# Binder design against a Sphingobacterium HTH cro/C1-type protein

The target was an HTH cro/C1-type domain-containing protein from Sphingobacterium.

Target sequence: MKEPIGIVIKDSIRQSGMTQEDFANDMGMTLRNLANLFGKEHIPMEQLARASKIMKRDFITEYVEWLHEKTPEIKEYENFLHKENLGYDQNYRIDGDGEKPELISIALNVKGSMESVSANLSELISVVKREAENRGFKLA

Starting minibinder: SRRLLRIIVNVEVDEGRNRFVITMVRLPDGSDNVLVRLVIRVGDGEPEVYYYLFPASKADEMLDRIVKFAVRRLRELMQ

The two are predicted to dock like this:
């Protein structure tokens, strides 16, 4: 079983003989931020690329393999997105009886402070989703 | 007839150059699972992409965690 990427990076540093302080400096981050990174299951691609260059190890591929092992459905979703490019329901029908589905597409454009977004956005999304479901629309 | 829903949430913070986007879809595999794609971007920097997979019954809880993570991650990137 593949390990979470933060642990993989931590172990790689230990095995290399490089100090965590040296690695943090090469990454352009504090030791505190590095310690937080070791506990993460998901790390930005830019950080993965930088860590990979420093350690001469392809952490990007290791992360993607871990992600596919943990959530194999993501591979299918990525393939689906690539096939449709844009407007997924516009280019593909999965209705078995050949009837064209009725689609509602809702785009919420939210501007606000981080505090207000953090406190309120998830409930707003849930309300919109639930109301659409009450009207017979299913998430696609 | 089939009725389908697609939700895209675009969030702009601090005059619009710091943002995240949440896209929520049902997997086309017949399961009751929802896949969320989170994209985070500070200014013109490289975007960060995260995926979350969960049963629809856990969507409210997971959306709350995802939004809070996105806000926290934006703060970290702005430093």

All structures and binding effects here were computed rather than measured, and they may be mistaken.

## The second strand and the loop before the helix

Trial 1 evaluated V21E/K58E, and the resulting binder was predicted to be tighter than the starting design. Position 21, on the binder's second strand, went from no lasting contact to grazing target N85, while loop position 58 stayed clear of the target. Binder R37 gained a contact with target E78, but these small changes did not explain the improvement. This design became the current lead.

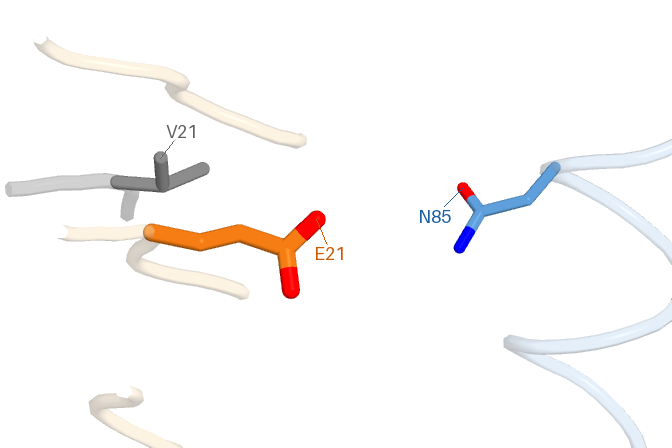
V21E is shown near target N85, with the old side chain gray, the new one orange and target residues blue. These views use one predicted model apiece and draw its polar contacts as dashes; the text goes by what most predictions agree on, which may be fewer bonds.

## The first strand and the helix

Once R3Y/D64H was made in trial 2, the predicted interaction was undermined. On the binder's first strand, R3 had formed a salt bridge with target E102 and hydrogen bonds to the backbone of R135 and K138. Tyrosine lay against E102, I104 and F137 but kept none of those bonds. On the helix, histidine lost the hydrogen bond from D64 to target S122. Either polar loss could have mattered.

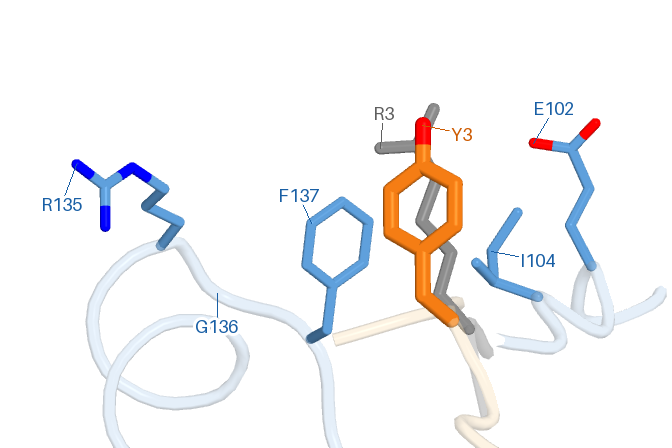
R3Y is shown with target E102, I104, R135, G136 and F137.

Trial 3 tested E12A/L35H for its effect on binding, and the prediction was unfavorable. Alanine kept the first strand's backbone bonds to target V110 and G112 but could not replace the glutamate's salt bridge with target K111. On the third strand, position 35 traded target I74 for a hydrogen bond to target D58 as the binder resettled. That new bond apparently did not offset the losses.

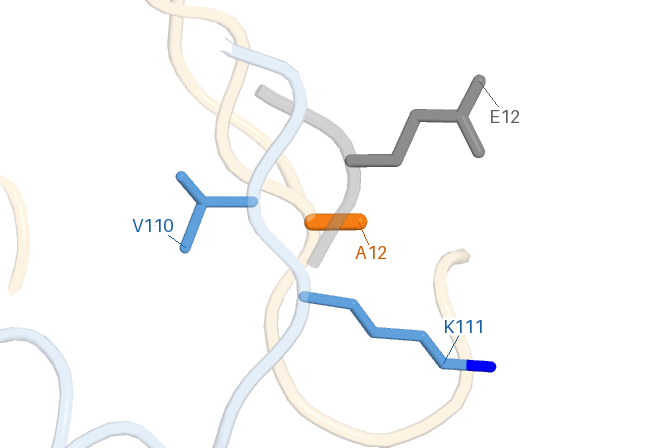
E12A is shown with target V110 and K111.

R6T/D64L, in trial 4, was worth a look because it impaired predicted binding. Threonine kept the backbone pairing with target I104 and I106 and added a hydrogen bond to S105. Leucine still touched target S122 but could not hydrogen-bond to it. Both replacements of binder D64 had now lost that bond and fared worse, suggesting that it was useful, although neither was tested alone.

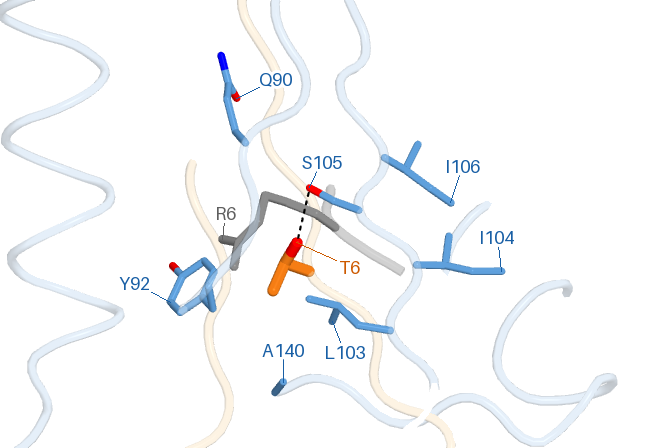
R6T is shown with target L103, I104, S105 and I106.

Trial 5 evaluated T23S/V71F, which gave a tighter predicted binder than the current lead. On the helix, V71 had reached target M114 and S118, and phenylalanine extended that contact to V117 and L121. On the second strand, serine gave up the threonine's contact with target L81. Fuller coverage of a largely hydrophobic patch was the likeliest explanation, though the binder also moved. Both mutations were carried forward.

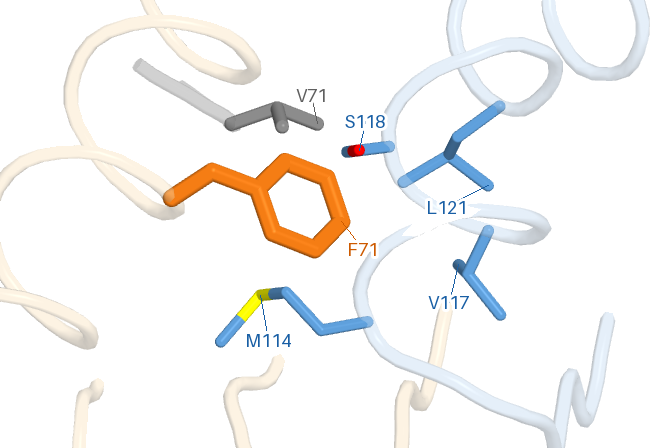
V71F is shown with target M114, V117, S118 and L121.

With R2W/L4V in place in trial 6, the modelled interaction was severely undermined. Tryptophan lay against target P101, but the backbone bond between binder position 2 and target E102 was lost. Valine kept the strand pairing and the contact with target L103, while exchanging P101 and A140 for Y92. The pair may have loosened the beginning of the binder's first strand.

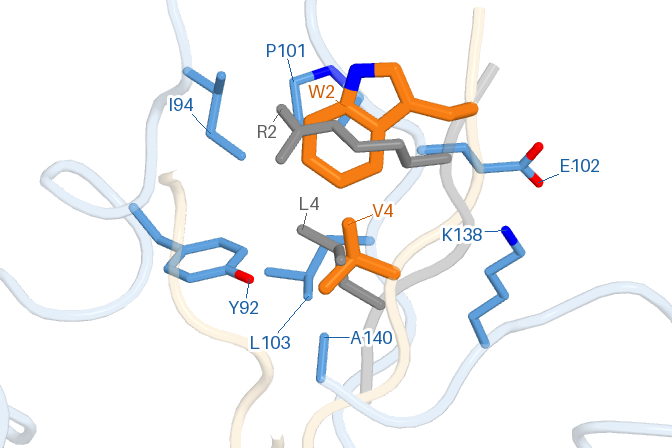
R2W and L4V are shown with target Y92, P101, E102, L103 and A140.

For I7Y/M78L, tested in trial 7, the binding prediction was strongly unfavorable. Binder I7 had rested against target K129 and L139, and M78, at the helix's end, against target M114. The variant could not be placed reliably on the target, so its contacts were unknown. Tyrosine may have been too bulky for the space beneath the strand, but that remained a guess.

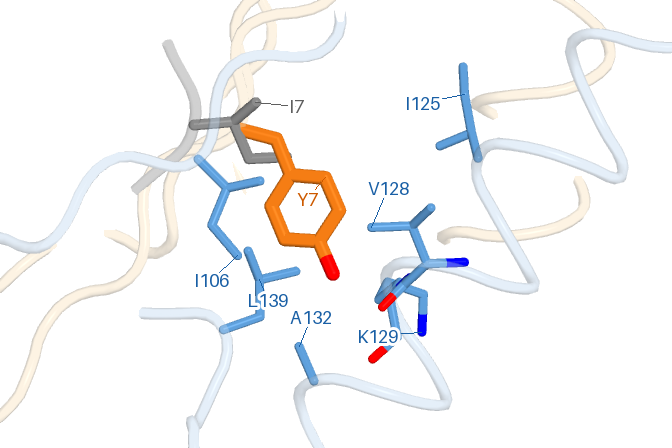
I7Y is shown with target I106, I125, K129, A132 and L139.

Trial 8's R6N/M24P merited attention because it improved predicted binding. Asparagine kept the backbone pairing and traded the arginine's contact with target L103 for a snug hydrogen bond to S105. Proline, on the second strand, kept target L139 and added A140, and the repositioned binder also brought I22 and D32 against those terminal residues. Either mutation could have helped, particularly since T6 had reached S105 in a poorer design. This pair joined the current lead.

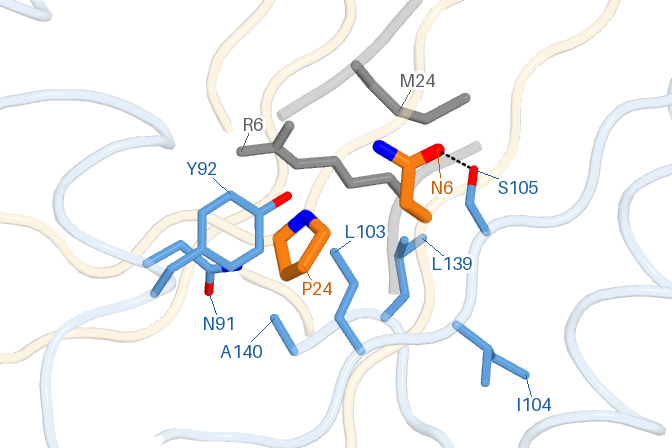
R6N and M24P are shown with target I104, S105, L139 and A140.

## The position facing target S105

Trial 9 evaluated N6R/E15D, and the resulting binder was predicted to be looser than the current lead. The restored arginine kept its backbone bonds and still touched target S105, but no longer hydrogen-bonded to it. Binder V13 also slipped away from target S113 and V117. Loop position 15 made no lasting contact as either acid, so position 6 was the likelier cause.

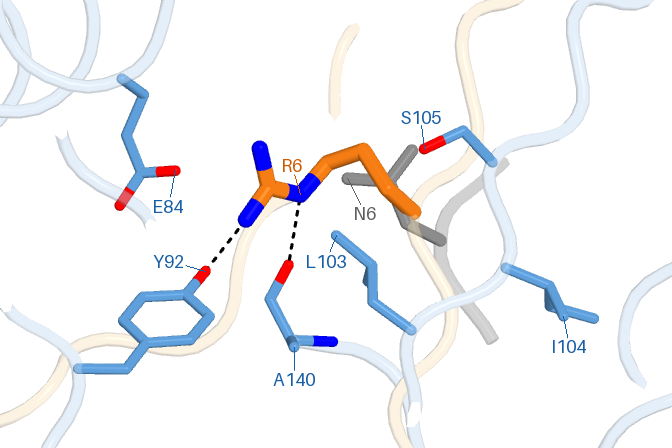
N6R is shown with target L103, I104 and S105.

When N6R/M62G was made in trial 10, the predicted interaction was weakened. Arginine reached target Y88, but the hydrogen bond to S105 was again missing. Binder position 62 stayed away from the target, although glycine there could have destabilized the helix. The result fitted a preference for asparagine at position 6 without isolating it.

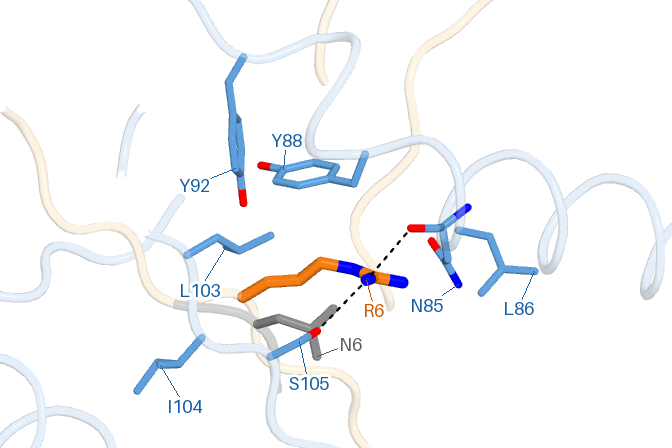
N6R is shown with target Y88, I104 and S105.

## The sheet's periphery and the N-terminal loop

Trial 11 assessed F54Y/E58P, and the computed effect on binding was unfavorable. On the binder's fourth strand, F54 had lain against target M45, a contact that the more polar tyrosine did not keep. Loop position 58 went from brushing target M45 and E46 to resting on L139. The binder moved and lost the bond from N6 to target S105, so the cost may have been partly indirect.

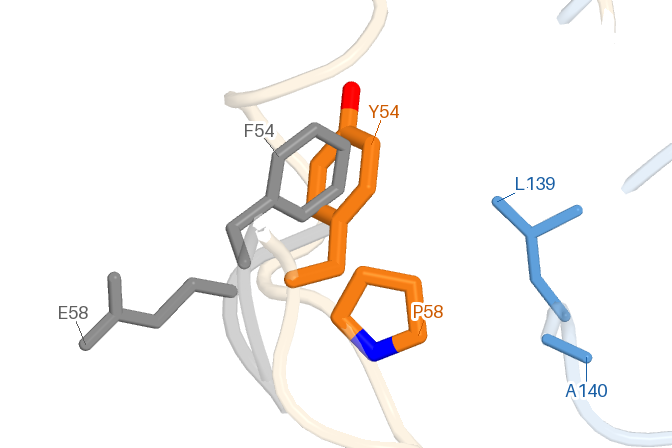
F54Y and E58P are shown with target L139 and A140, with the old binder overlaid on the new pose.

R2F/V34T, in trial 12, was notable for sharply impairing predicted binding. In the current lead, binder R2 formed a salt bridge with target D95. Phenylalanine lost it, while keeping P101 and the backbone bond to E102 and adding K138. On the third strand, threonine lost the valine's hydrophobic contact with target L139. Both aromatics tried at position 2 had accompanied large setbacks, hinting that this loop suited a flexible, charged side chain.

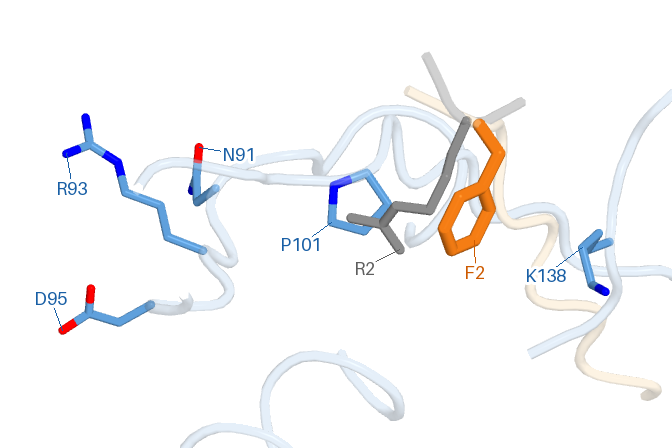
R2F is shown with target D95, P101 and K138.

Trial 13 evaluated N6R/V25Y, which produced a looser predicted binder than the current lead. Arginine once more touched target S105 without hydrogen-bonding to it. On the second strand, V25 had only grazed target N91, and the larger tyrosine merely grazed Y77 and A140. With three different partners, the return to arginine had fared worse, strengthening the case for N6.

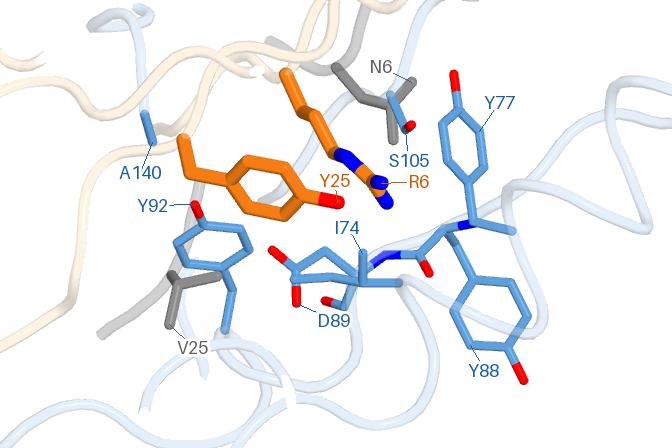
N6R and V25Y are shown with target Y77, S105 and A140.

After L27Y/Y52M was introduced in trial 14, the modelled interaction was undermined. Binder L27, on the second strand, had made no lasting contact, whereas tyrosine reached target M45 and E46. On the fourth strand, methionine lost a faint contact with target V64. The binder resettled, with I22 leaving target L139 and P24 leaving A140, which may have outweighed the peripheral gain.

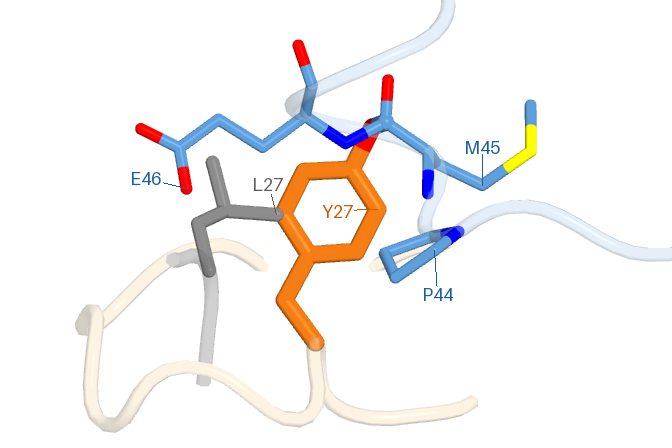
L27Y is shown with target P44, M45 and E46, with the old binder overlaid on the new pose.

## The paired strand and its flanks

Trial 15 examined N10L/V25N, and the predicted effect on binding was strongly unfavorable. Leucine preserved the backbone bonds to target L108 and V110 but could not reproduce the asparagine's hydrogen bond to target N109. Position 25 lost only its slight contact with target N91. Removing a polar partner from N109 was a plausible cause, alongside the loss of binder I22 and P24 contacts at the target's C terminus.

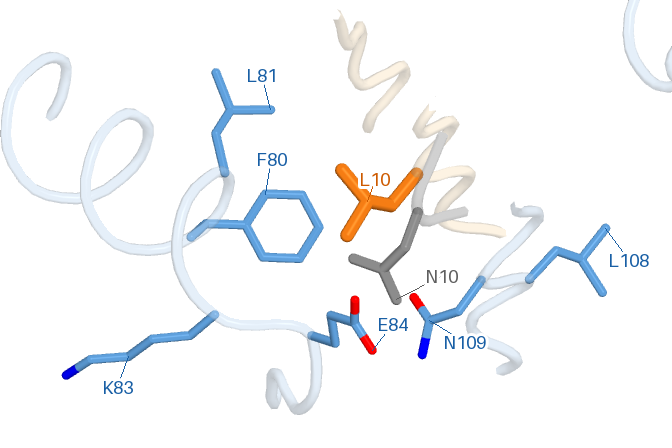
N10L is shown with target L108 and N109.

L5W/M62Y, in trial 16, deserved a look because it reduced predicted affinity. Binder L5 had nestled among target I104, I106, A132 and F137. Tryptophan kept the last two and reached K129, K138 and L139, but left both isoleucines. Helix position 62 remained out of contact. The large ring probably fitted this hydrophobic recess less well, despite gaining a backbone bond to target A140.

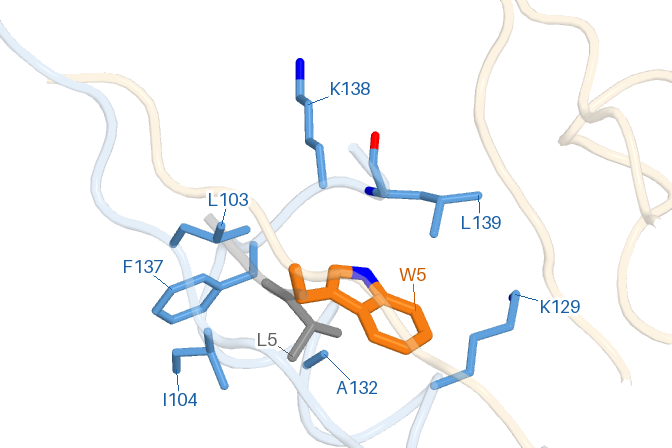
L5W is shown with target I104, K129, A132, F137, K138 and L139.

Trial 17 evaluated V34S/F54I, and the binder was expected to hold the target more loosely than the current lead. Serine exchanged the valine's contact with target L139 for a hydrogen bond to the A140 backbone, while isoleucine lost target M45. Together with trials 11 and 12, this suggested value in the hydrophobic contacts of binder V34 and F54, though neither was isolated.

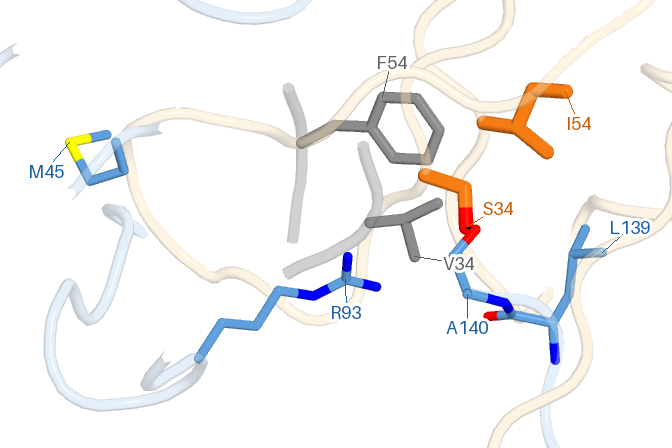
V34S and F54I are shown with target M45, L139 and A140.

Once I8L/V25N was made in trial 18, the predicted interaction was weakened. Leucine kept the isoleucine's backbone bonds to target I106 and L108 and its contact with A107, and N25 only brushed target L81. These local contacts explained little, though binder N6 lost its bond to target S105. V25N had fared much worse beside N10L, suggesting that position 10 tolerated leucine less well than position 8.

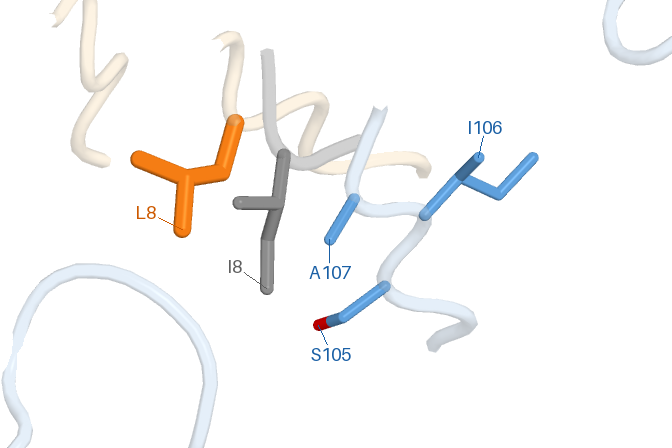
I8L is shown with target S105, I106 and A107.

Trial 19 tested R26Y/R75N, and the binding prediction was unfavorable. On the second strand, tyrosine found target I74 where arginine had made no lasting contact. On the helix, R75 had lain along target M114 and hydrogen-bonded to S118, whereas asparagine only skimmed M114. The shorter side chain probably lacked the reach to do both jobs.

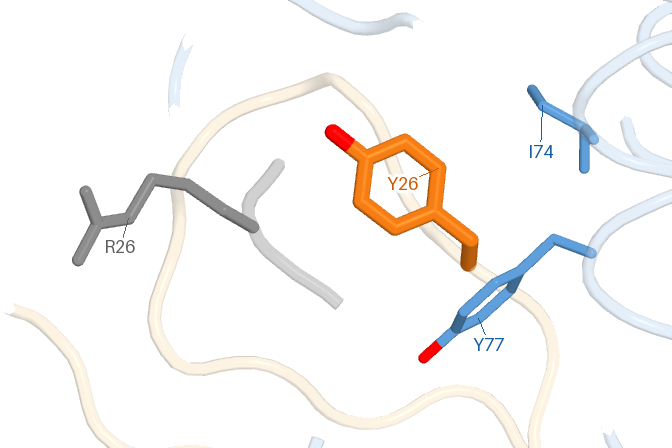
R26Y is shown with target I74 and Y77, with the old binder overlaid on the new pose.

## What the target wants from a binder

The best design was the one from trial 8, carrying R6N/V21E/T23S/M24P/K58E/V71F. Its modelled interface was confident, and it was predicted to bind far better than the starting design.

Final sequence: SRRLLNIIVNVEVDEGRNRFEISPVRLPDGSDNVLVRLVIRVGDGEPEVYYYLFPASEADEMLDRIVKFAFRRLRELMQ

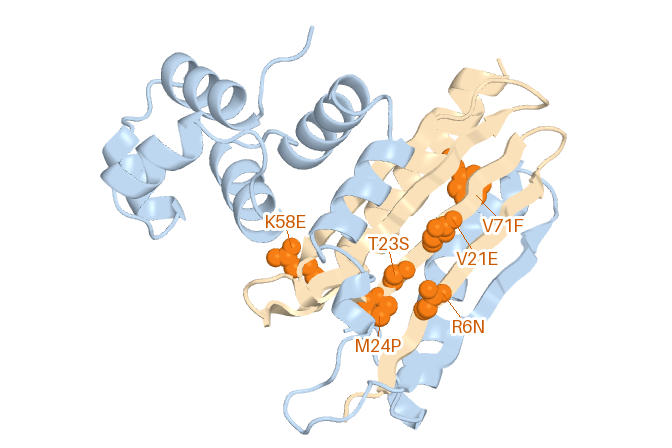
The final complex is shown with the target pale blue, the binder pale orange and the side chains that differ from the start as orange spheres.

Because mutations came in pairs, each preference below was an inference. The predictions favored a binder strand, spanning roughly positions 2 to 12, paired backbone to backbone with target E102 through G112. Its polar side chains had matching partners: binder R2 with target D95, R3 with E102, N6 with S105, N10 with N109 and E12 with K111. Aliphatic residues at binder positions 5, 7 and 9 covered the target surface between that strand and the helix bearing L121 through A132.

On the binder helix, the predictions favored a large hydrophobe, F71, over target M114, V117 and L121, flanked by D64 and R75 hydrogen-bonding to target S122 and S118. They also favored nonpolar cover of target L139 and A140 by binder I22, P24 and V34, with F54 against target M45.

The changes to avoid, by these predictions, were aromatics at binder positions 2, 3, 5 and 7, removal of the matched polar groups, and polar replacements for V34. New peripheral contacts, such as those of Y26 and Y27, did not improve predicted binding in designs that gave up established ones.